The target was a nuclear transport factor 2 family protein from Kitasatospora purpeofusca, possibly a single domain of it.

Target sequence: MSETGAQHYGAVALRHQYEAMTVGDMEQVVRHFAADLHYEEPSLGVVAHSPGEIAKGYQPWLTCARFTFPVLDAFGAGTRAALRWEMHGTILREMPGLVTPDHIGRTFIIHGATTAQFNDEQLIDRCGCYWDLGSFSAQFR

Starting binder, a 65-residue minibinder: SDYDADDGYTYWEYRFAVKAAILLGLEDGMTEDELIEYVERIMRRYGFSERRIERAVDEVREAFA

Computed backbone of the complex, before any changes:
Amino acid sequence: MSETGAQHYGAVALRHQYEAMTVGDMEQVVRHFAADLHYEEPSLGVVAHSPGEIAKGYQPWLTCARFTFPVLDAFGAGTRAALRWEMHGTILREMPGLVTPDHIGRTFIIHGATTAQFNDEQLIDRCGCYWDLGSFSAQFR
Amino acid sequence: SDYDADDGYTYWEYRFAVKAAILLGLEDGMTEDELIEYVERIMRRYGFSERRIERAVDEVREAFA
Repeated sequence: MSETGAQHYGAVALRHQYEAMTVGDMEQVVRHFAADLHYEEPSLGVVAHSPGEIAKGYQPWLTCARFTFPVLDAFGAGTRAALRWEMHGTILREMPGLVTPDHIGRTFIIHGATTAQFNDEQLIDRCGCYWDLGSFSAQFR
Repeated sequence: SDYDADDGYTYWEYRFAVKAAILLGLEDGMTEDELIEYVERIMRRYGFSERRIERAVDEVREAFA
């Protein structure tokens, strides 16, 4: 079994999670999270503590956009892993405060990274999802 | 609680709207008062609860404190 790199169990878990997001299979996304965790997404100023709270945060994207998550790089070591991803999407519906009906049909790309800490059951108990709101919003101006 | 406000928006949708409105207003060079009016207008237009609107205004004021 790989102890570091792209075939490390944590890297495989994160890649699977983002592949599940692409197809909208939220059950497969949240199965990688511990029942009680620390998840942060600083672009929105949000901290979540359960798989259910995280799933609720993902649902607006599934409603308002069609997208894929190309994984550019994934690696792990010990009980930690990281993933470099992009989100390639098309706006399907307005998003309050940012995306108006005039933007429907526009495409976007978000560049991001996710870090994870795994517990003894190999579930994520600390996670950070990092991307830039300003670079996303600039694409609609 | 603020997280379960009965306006039909999830907490994450609320956070997105607030952060985006503040970001766009600041990039346009709005004063504190202009930004408060802008944030209130946007959030009322989309039907966020008065409690969430008050919280968003507080967030603007704290940023300028």

The site combined strand residues such as Tyr39 and Val46, helical residues such as Leu44, Trp61 and Leu133, a loop from Glu94 to Leu98, and the terminal Arg141. The binder faced it mainly with its first helix. All structures and binding effects here came from computation, not measurement. Each trial altered the incumbent, the best design up to that point, which at first was the starting binder.

## Trial 1

With phenylalanine in place of Trp12 and serine in place of both Arg15 and Ala20, predicted affinity decreased. No reliable pose emerged. On the target, Trp12 had lain against Tyr39, Val46 and Gly57, Arg15 had hydrogen-bonded to the Leu44 backbone, and Ala20 had touched Leu98. Serine was probably too short to replace the arginine's bond, but no change was isolated.

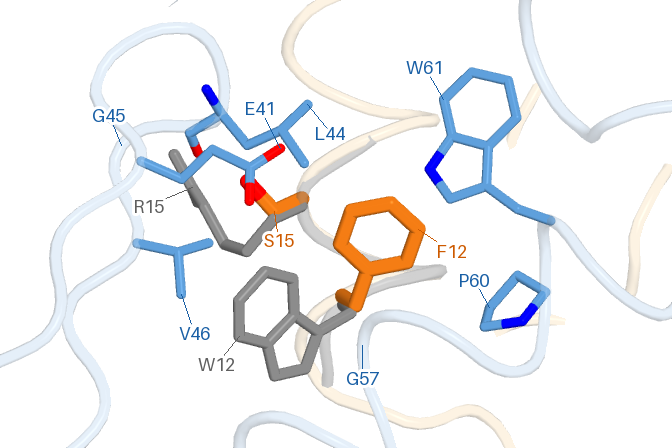
Phenylalanine 12 and serine 15 overlaid on the earlier pose near target Leu44, Val46 and Gly57, with old side chains gray, new ones orange and target residues blue. Throughout, dashed lines are the polar contacts of just the one model drawn; the text follows the consensus of the predictions, so the two can differ.

## Trial 2

With methionine in place of Arg15, tyrosine in place of Phe16 and proline in place of Glu27, the binder was expected to bind less tightly. Its placement was uncertain. Phe16 had occupied a hydrophobic patch formed by the target's Leu44, Trp61, Met95, Leu98, Leu133 and Phe136, where a hydroxyl might be costly to bury. Methionine could not keep Arg15's hydrogen bond, nor proline Glu27's salt bridge to target Arg141.

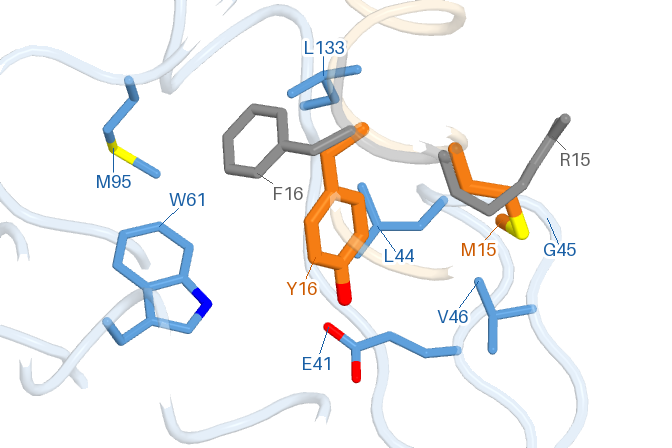
Tyrosine 16 and methionine 15 overlaid on the earlier pose near target Leu44, Val46, Trp61 and Met95.

## Trial 3

Carrying leucine in place of Ala17 and valine in place of Ala20, the binder was impaired in predicted binding and could not be placed reliably. The alanines had rested against the target's Pro96 and Leu98, respectively. Larger side chains may have held the helix away from that loop.

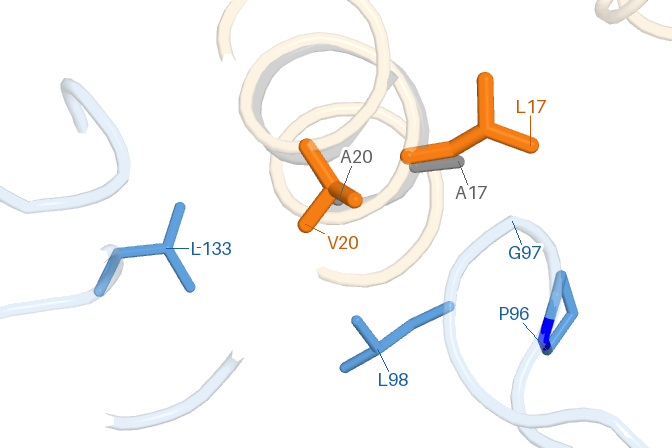
Valine 20 and leucine 17 beside target Pro96, Gly97 and Leu98.

## Trial 4

With methionine in place of Ala17 and threonine in place of Tyr46, computed affinity fell, leaving no trustworthy pose. Both original residues had met the target's Pro96, and Tyr46, on the second helix, also reached Glu94. Aromatic rings stack well against proline, so losing the ring could have mattered, as could crowding at 17.

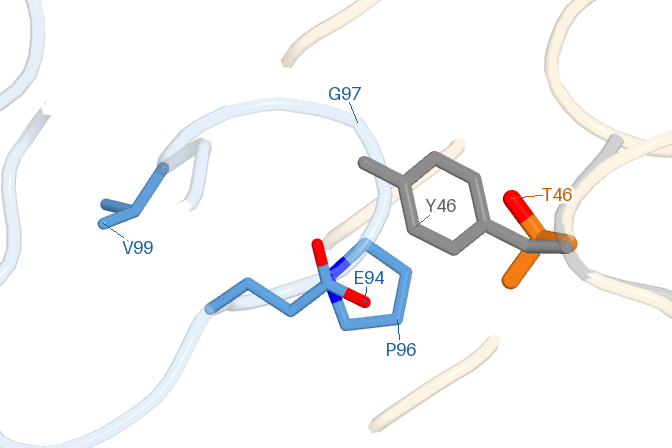
Threonine 46 overlaid on the earlier pose near target Glu94 and Pro96.

## Trial 5

With tryptophan in place of Tyr11, aspartate in place of Glu13 and tyrosine in place of Lys19, weaker binding was expected. The original residues had touched the target's Val46, Pro60 and Leu44, respectively. The variant's pose was too doubtful to show whether added bulk or the shorter acid was responsible.

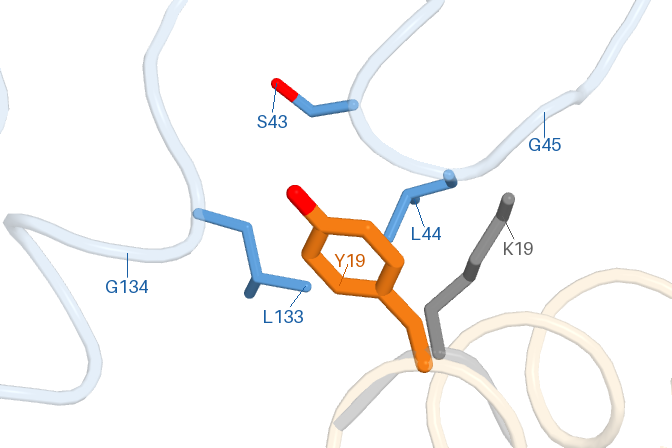
Tyrosine 19 overlaid on the earlier pose near target Ser43, Leu44 and Leu133.

## Trial 6

Carrying tryptophan in place of Leu24, the binder was essentially unchanged in predicted binding. Leucine had touched the target's Arg141; the indole also reached Leu98, Val99 and Phe140, while the binder's Trp12 gained a hydrogen bond to target Glu41. Wider contact brought no clear benefit, and the incumbent stayed.

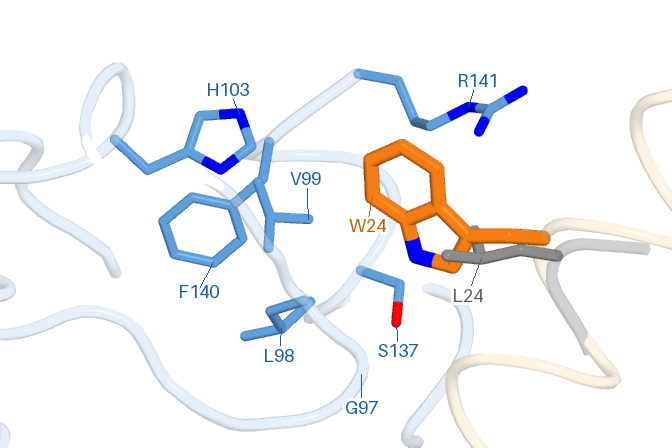
Tryptophan 24 among target Leu98, Val99, Phe140 and Arg141.

## Trial 7

With tyrosine in place of Trp12 and isoleucine in place of Lys19, modelled affinity decreased, and the binding mode was unresolved. Trp12 had donated a hydrogen bond to the backbone of target Glu53, and Lys19 had lain along target Leu44. A poorly placed hydroxyl or a branched chain replacing the flexible lysine might each have disturbed the fit.

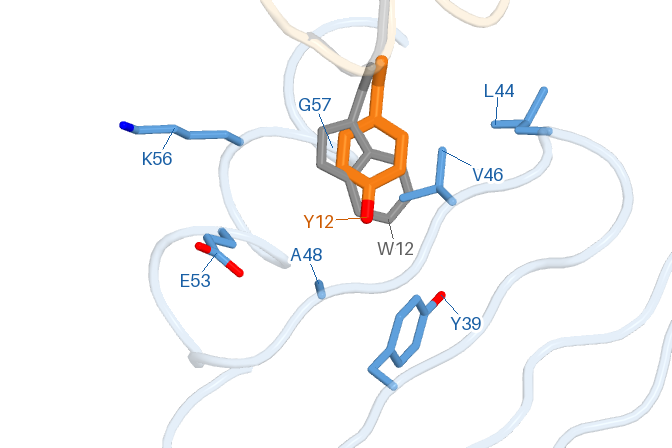
Tyrosine 12 overlaid on the earlier pose near target Tyr39, Val46 and Glu53.

## Trial 8

With arginine in place of Trp12, threonine in place of Glu27 and lysine in place of Phe48, the binder was expected to bind less tightly. No dependable pose was found. Charges replaced rings that had faced the target's Tyr39 and Val46 (Trp12) and Pro96 (Phe48), plausibly a poor exchange on nonpolar surfaces. The acid paired with target Arg141 was also gone.

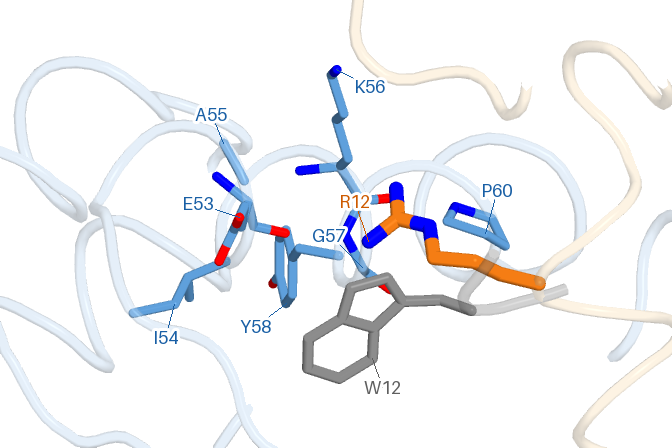
Arginine 12 overlaid on the earlier pose near target Glu53, Gly57 and Tyr58.

## Trial 9

Carrying isoleucine in place of Phe16, aspartate in place of Ala20 and threonine in place of Ile42, the binder was impaired in predicted binding, with its position unsettled. Isoleucine may have underfilled the target's hydrophobic patch, and aspartate would have brought charge beside target Leu98. Ile42 had only grazed target Gly97.

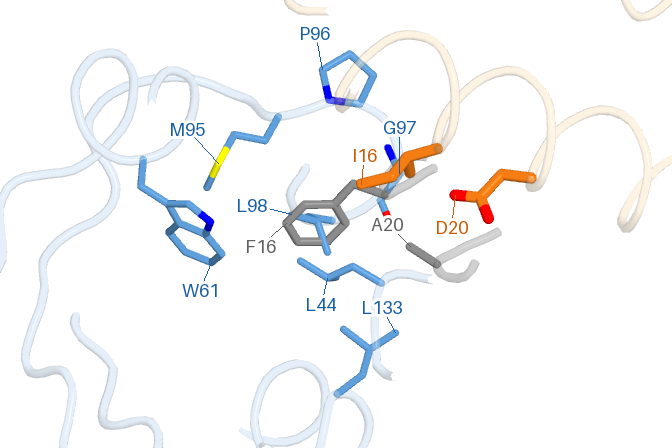
Isoleucine 16 and aspartate 20 near target Leu44, Trp61, Met95 and Leu98.

## Trial 10

With lysine in place of Tyr38, predicted affinity increased greatly, and the variant became the incumbent. Neither residue at this second-helix position made lasting contact with the target. Elsewhere, the binder's Leu24 gained target Leu98, while its Tyr9 lost Pro96 and its Trp12 lost Leu44. These shifts did not explain the gain, which may have arisen through the binder's own fold or charge.

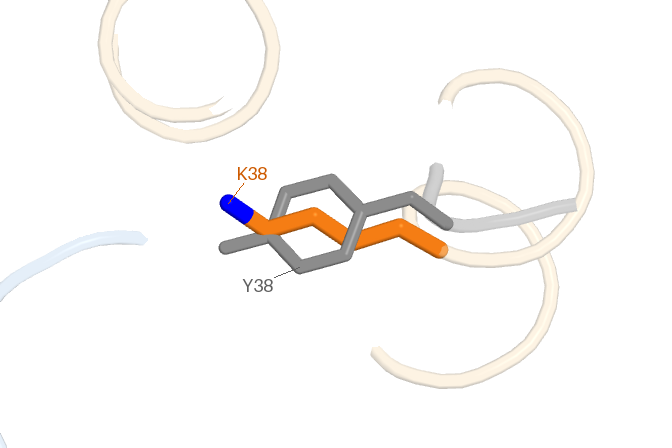
Lysine in place of Tyr38, with no target residue near enough to draw.

## Trial 11

With tyrosine in place of Phe16 and leucine in place of Phe48, the binder was expected to bind far less tightly, and its pose became unreliable. As in trial 2, a hydroxyl was added to the ring that had faced the target's Trp61, Met95 and Phe136. Losing the ring against target Pro96 could also have contributed.

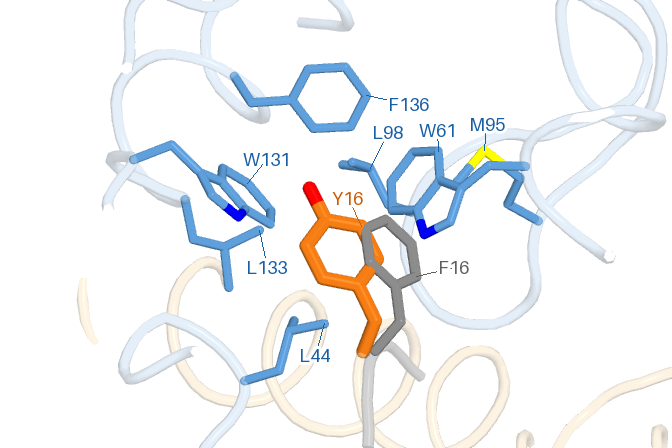
Tyrosine 16 overlaid on the earlier pose near target Leu44, Trp61, Met95 and Phe136.

## Trial 12

Carrying phenylalanine in place of Trp12, serine in place of Ala20 and leucine in place of Ala21, the binder was improved in predicted binding and became the incumbent. Phe12 kept the target's Tyr39, Val46 and Gly57 but gave up Ala48, Glu53 and a hydrogen bond to Glu41. Ser20 touched target Leu98 as well as Gly97, Leu21 settled against Gly97 where alanine had only brushed it, and the binder's Tyr9 regained Pro96.

A closer fit along the target loop may have helped, though credit could not be divided. Phe12 and Ser20 had also appeared in trial 1, suggesting that its setback reflected the loss of Arg15 or the different background.

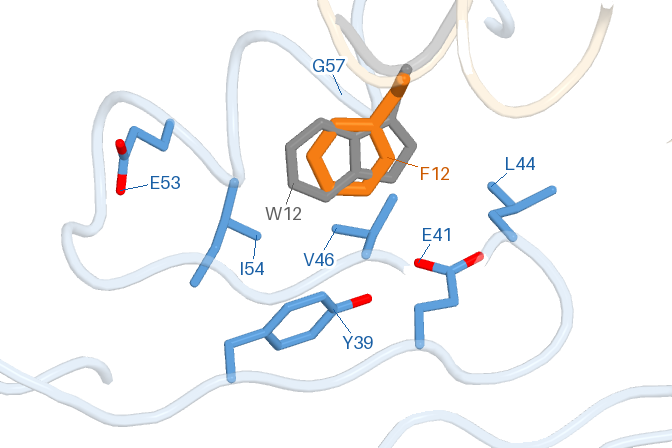
Phenylalanine 12 near target Tyr39, Glu41, Val46 and Gly57.

## Trial 13

With isoleucine in place of Ala17, arginine in place of Lys19 and asparagine in place of Asp28, computed affinity dropped sharply. Ile17 added target Gly97 to its Pro96 contact, and Arg19 kept Leu44 while hydrogen-bonding to the target backbone at Pro42 and Ser43. However, Asn28 lost the aspartate's salt bridge to target Arg141, the binder's Leu24 left that arginine, and its Tyr9 and Phe48 left Pro96. These losses apparently outweighed the new bonds.

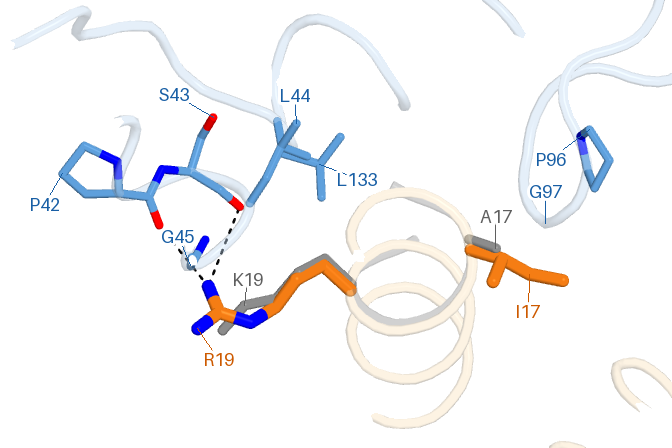
Arginine 19 and isoleucine 17 near target Pro42, Ser43, Pro96 and Gly97.

## Trial 14

With leucine in place of Ser20 and asparagine in place of Tyr46, much weaker binding was expected, without a credible pose. Ser20 had sat against the target's Gly97 and Leu98, probably with little room to spare. Tyr46 had hydrogen-bonded to target Glu94 and covered Pro96, a span that asparagine was unlikely to match.

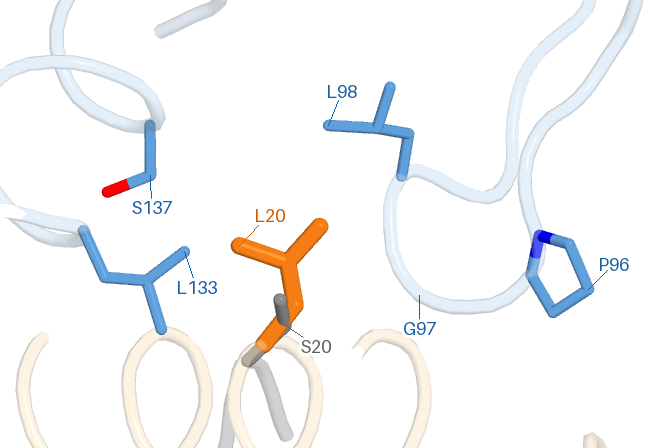
Leucine 20 near target Pro96, Gly97 and Leu98.

## Trial 15

Carrying phenylalanine in place of Tyr3 and tyrosine in place of Leu24, the binder was impaired in predicted binding. Phe3 still touched target Glu53 but lacked the hydroxyl that had bonded to the Val47 backbone. Tyr24 kept the target's Leu98 and Arg141 and added hydrogen bonds to Ser137 and Arg141. The lost bond at 3 or the extra bulk at 24 may have cost more than these supplied.

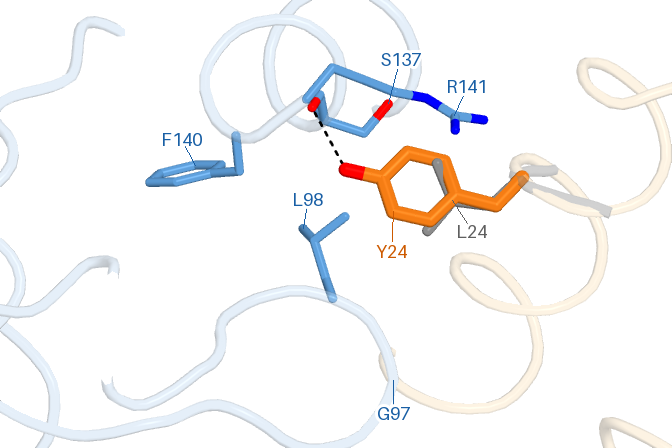
Tyrosine 24 beside target Leu98, Ser137 and Arg141.

## Trial 16

With serine in place of Thr10 and valine in place of Ala63, predicted affinity increased, and both changes were carried forward. Thr10 had only skimmed the target's Lys56 and Pro60, whereas Ser10 rested against Pro60. The binder's Phe12 gained target Tyr58 and its Phe16 gained Trp61, so the smaller residue may have let the helix seat closer. Position 63, on the third helix, had no persistent target contact either way, but an indirect contribution remained possible.

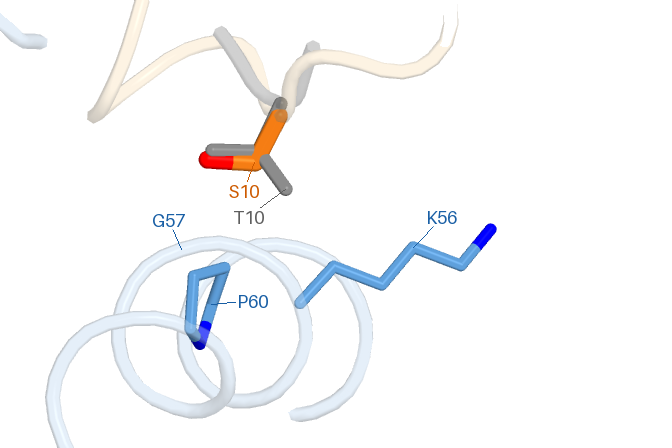
Serine 10 near target Lys56, Gly57 and Pro60.

## Trial 17

With tryptophan in place of Leu24, the binder was expected to bind far less tightly. The indole traded leucine's nonpolar contact with target Leu98 for a hydrogen bond to its backbone, kept Arg141, and reached Ser137 and Phe140. The binder's Phe16 gained target Trp131, but its Phe12 lost Tyr58. The same change had been neutral in trial 6, so its bulk perhaps disturbed a seating that the earlier design lacked.

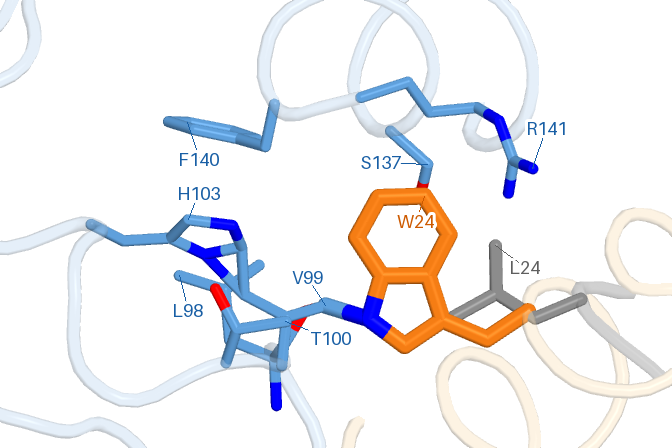
Tryptophan 24 among target Leu98, Ser137, Phe140 and Arg141.

## Trial 18

Carrying arginine in place of Ala17, methionine in place of Leu24 and asparagine in place of Glu27, the binder was severely impaired in predicted binding. Arg17 left the target's Pro96 and Met24 left Leu98 and Arg141, both meeting Val99 instead, while Asn27 kept only a faint contact in place of the Arg141 salt bridge. The binder's Phe16 lost target Met95 and Leu98, and its Phe12 exchanged Tyr58 for Ala48 and Ile54, suggesting that the whole helix had shifted.

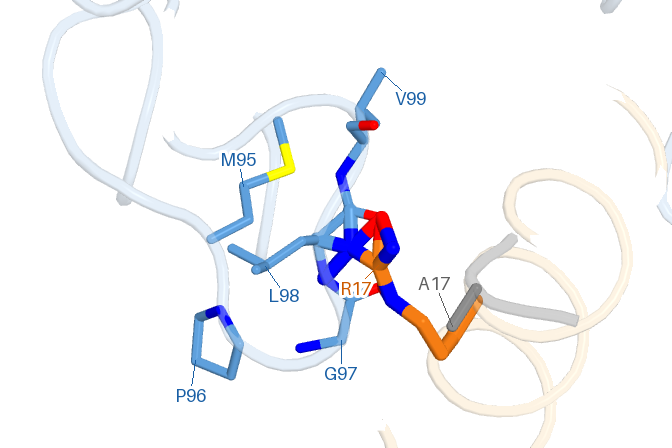
Arginine 17 near target Pro96, Leu98 and Val99.

## Trial 19

With asparagine in place of Glu13 and methionine in place of Leu21, modelled affinity decreased greatly. Asn13 kept target Pro60 but no longer reached Trp61, Met21 touched Gly97 as leucine had, and the binder's Phe12 lost target Tyr58. Glutamate's length may have mattered, although these modest differences did not fully explain so large a drop.

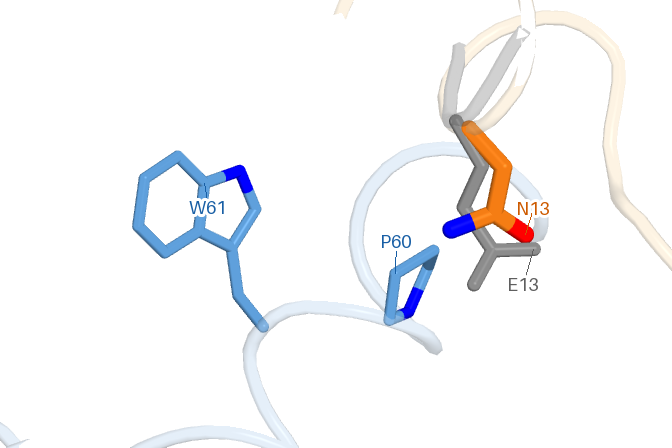
Asparagine 13 beside target Pro60 and Trp61.

## What the predictions favored

The best design came from trial 16 and carried Ser10, Phe12, Ser20, Leu21, Lys38 and Val63. It had a confidently modelled interface and was predicted to bind far better than the starting binder.

Final sequence: SDYDADDGYSYFEYRFAVKSLILLGLEDGMTEDELIEKVERIMRRYGFSERRIERAVDEVREVFA

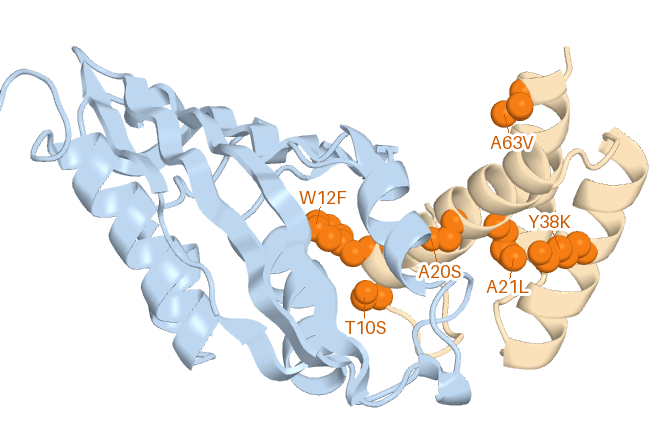
The final complex, with the target pale blue, the binder pale orange and side chains differing from the start as orange spheres.

The predictions favored a first helix anchored by two phenylalanines, Phe12 against the target's Tyr39, Val46, Gly57 and Tyr58, and Phe16 in the hydrophobic patch around Trp61. Facing the target's Pro96 to Leu98 loop, they favored small residues at binder positions 17 and 20, leucine at 21 and 24, and rings at 9, 46 and 48. Near target Pro60, serine at 10 and glutamate at 13 were preferred. The favored polar contacts joined the binder's Tyr3 and Arg15 to the target backbone, its Tyr46 to Glu94, and its Glu27 and Asp28 to Arg141. Away from the interface, lysine at 38 gave a large predicted gain on its own.

Designs were predicted to fare worse with bulk at 17 or 20, a replacement for Phe16, or the loss of either acid facing Arg141, though all of these came alongside other changes. Large rings at 24 added contacts without improving predicted binding, so the target appeared to favor a close-lying helix over extra reach from any one side chain.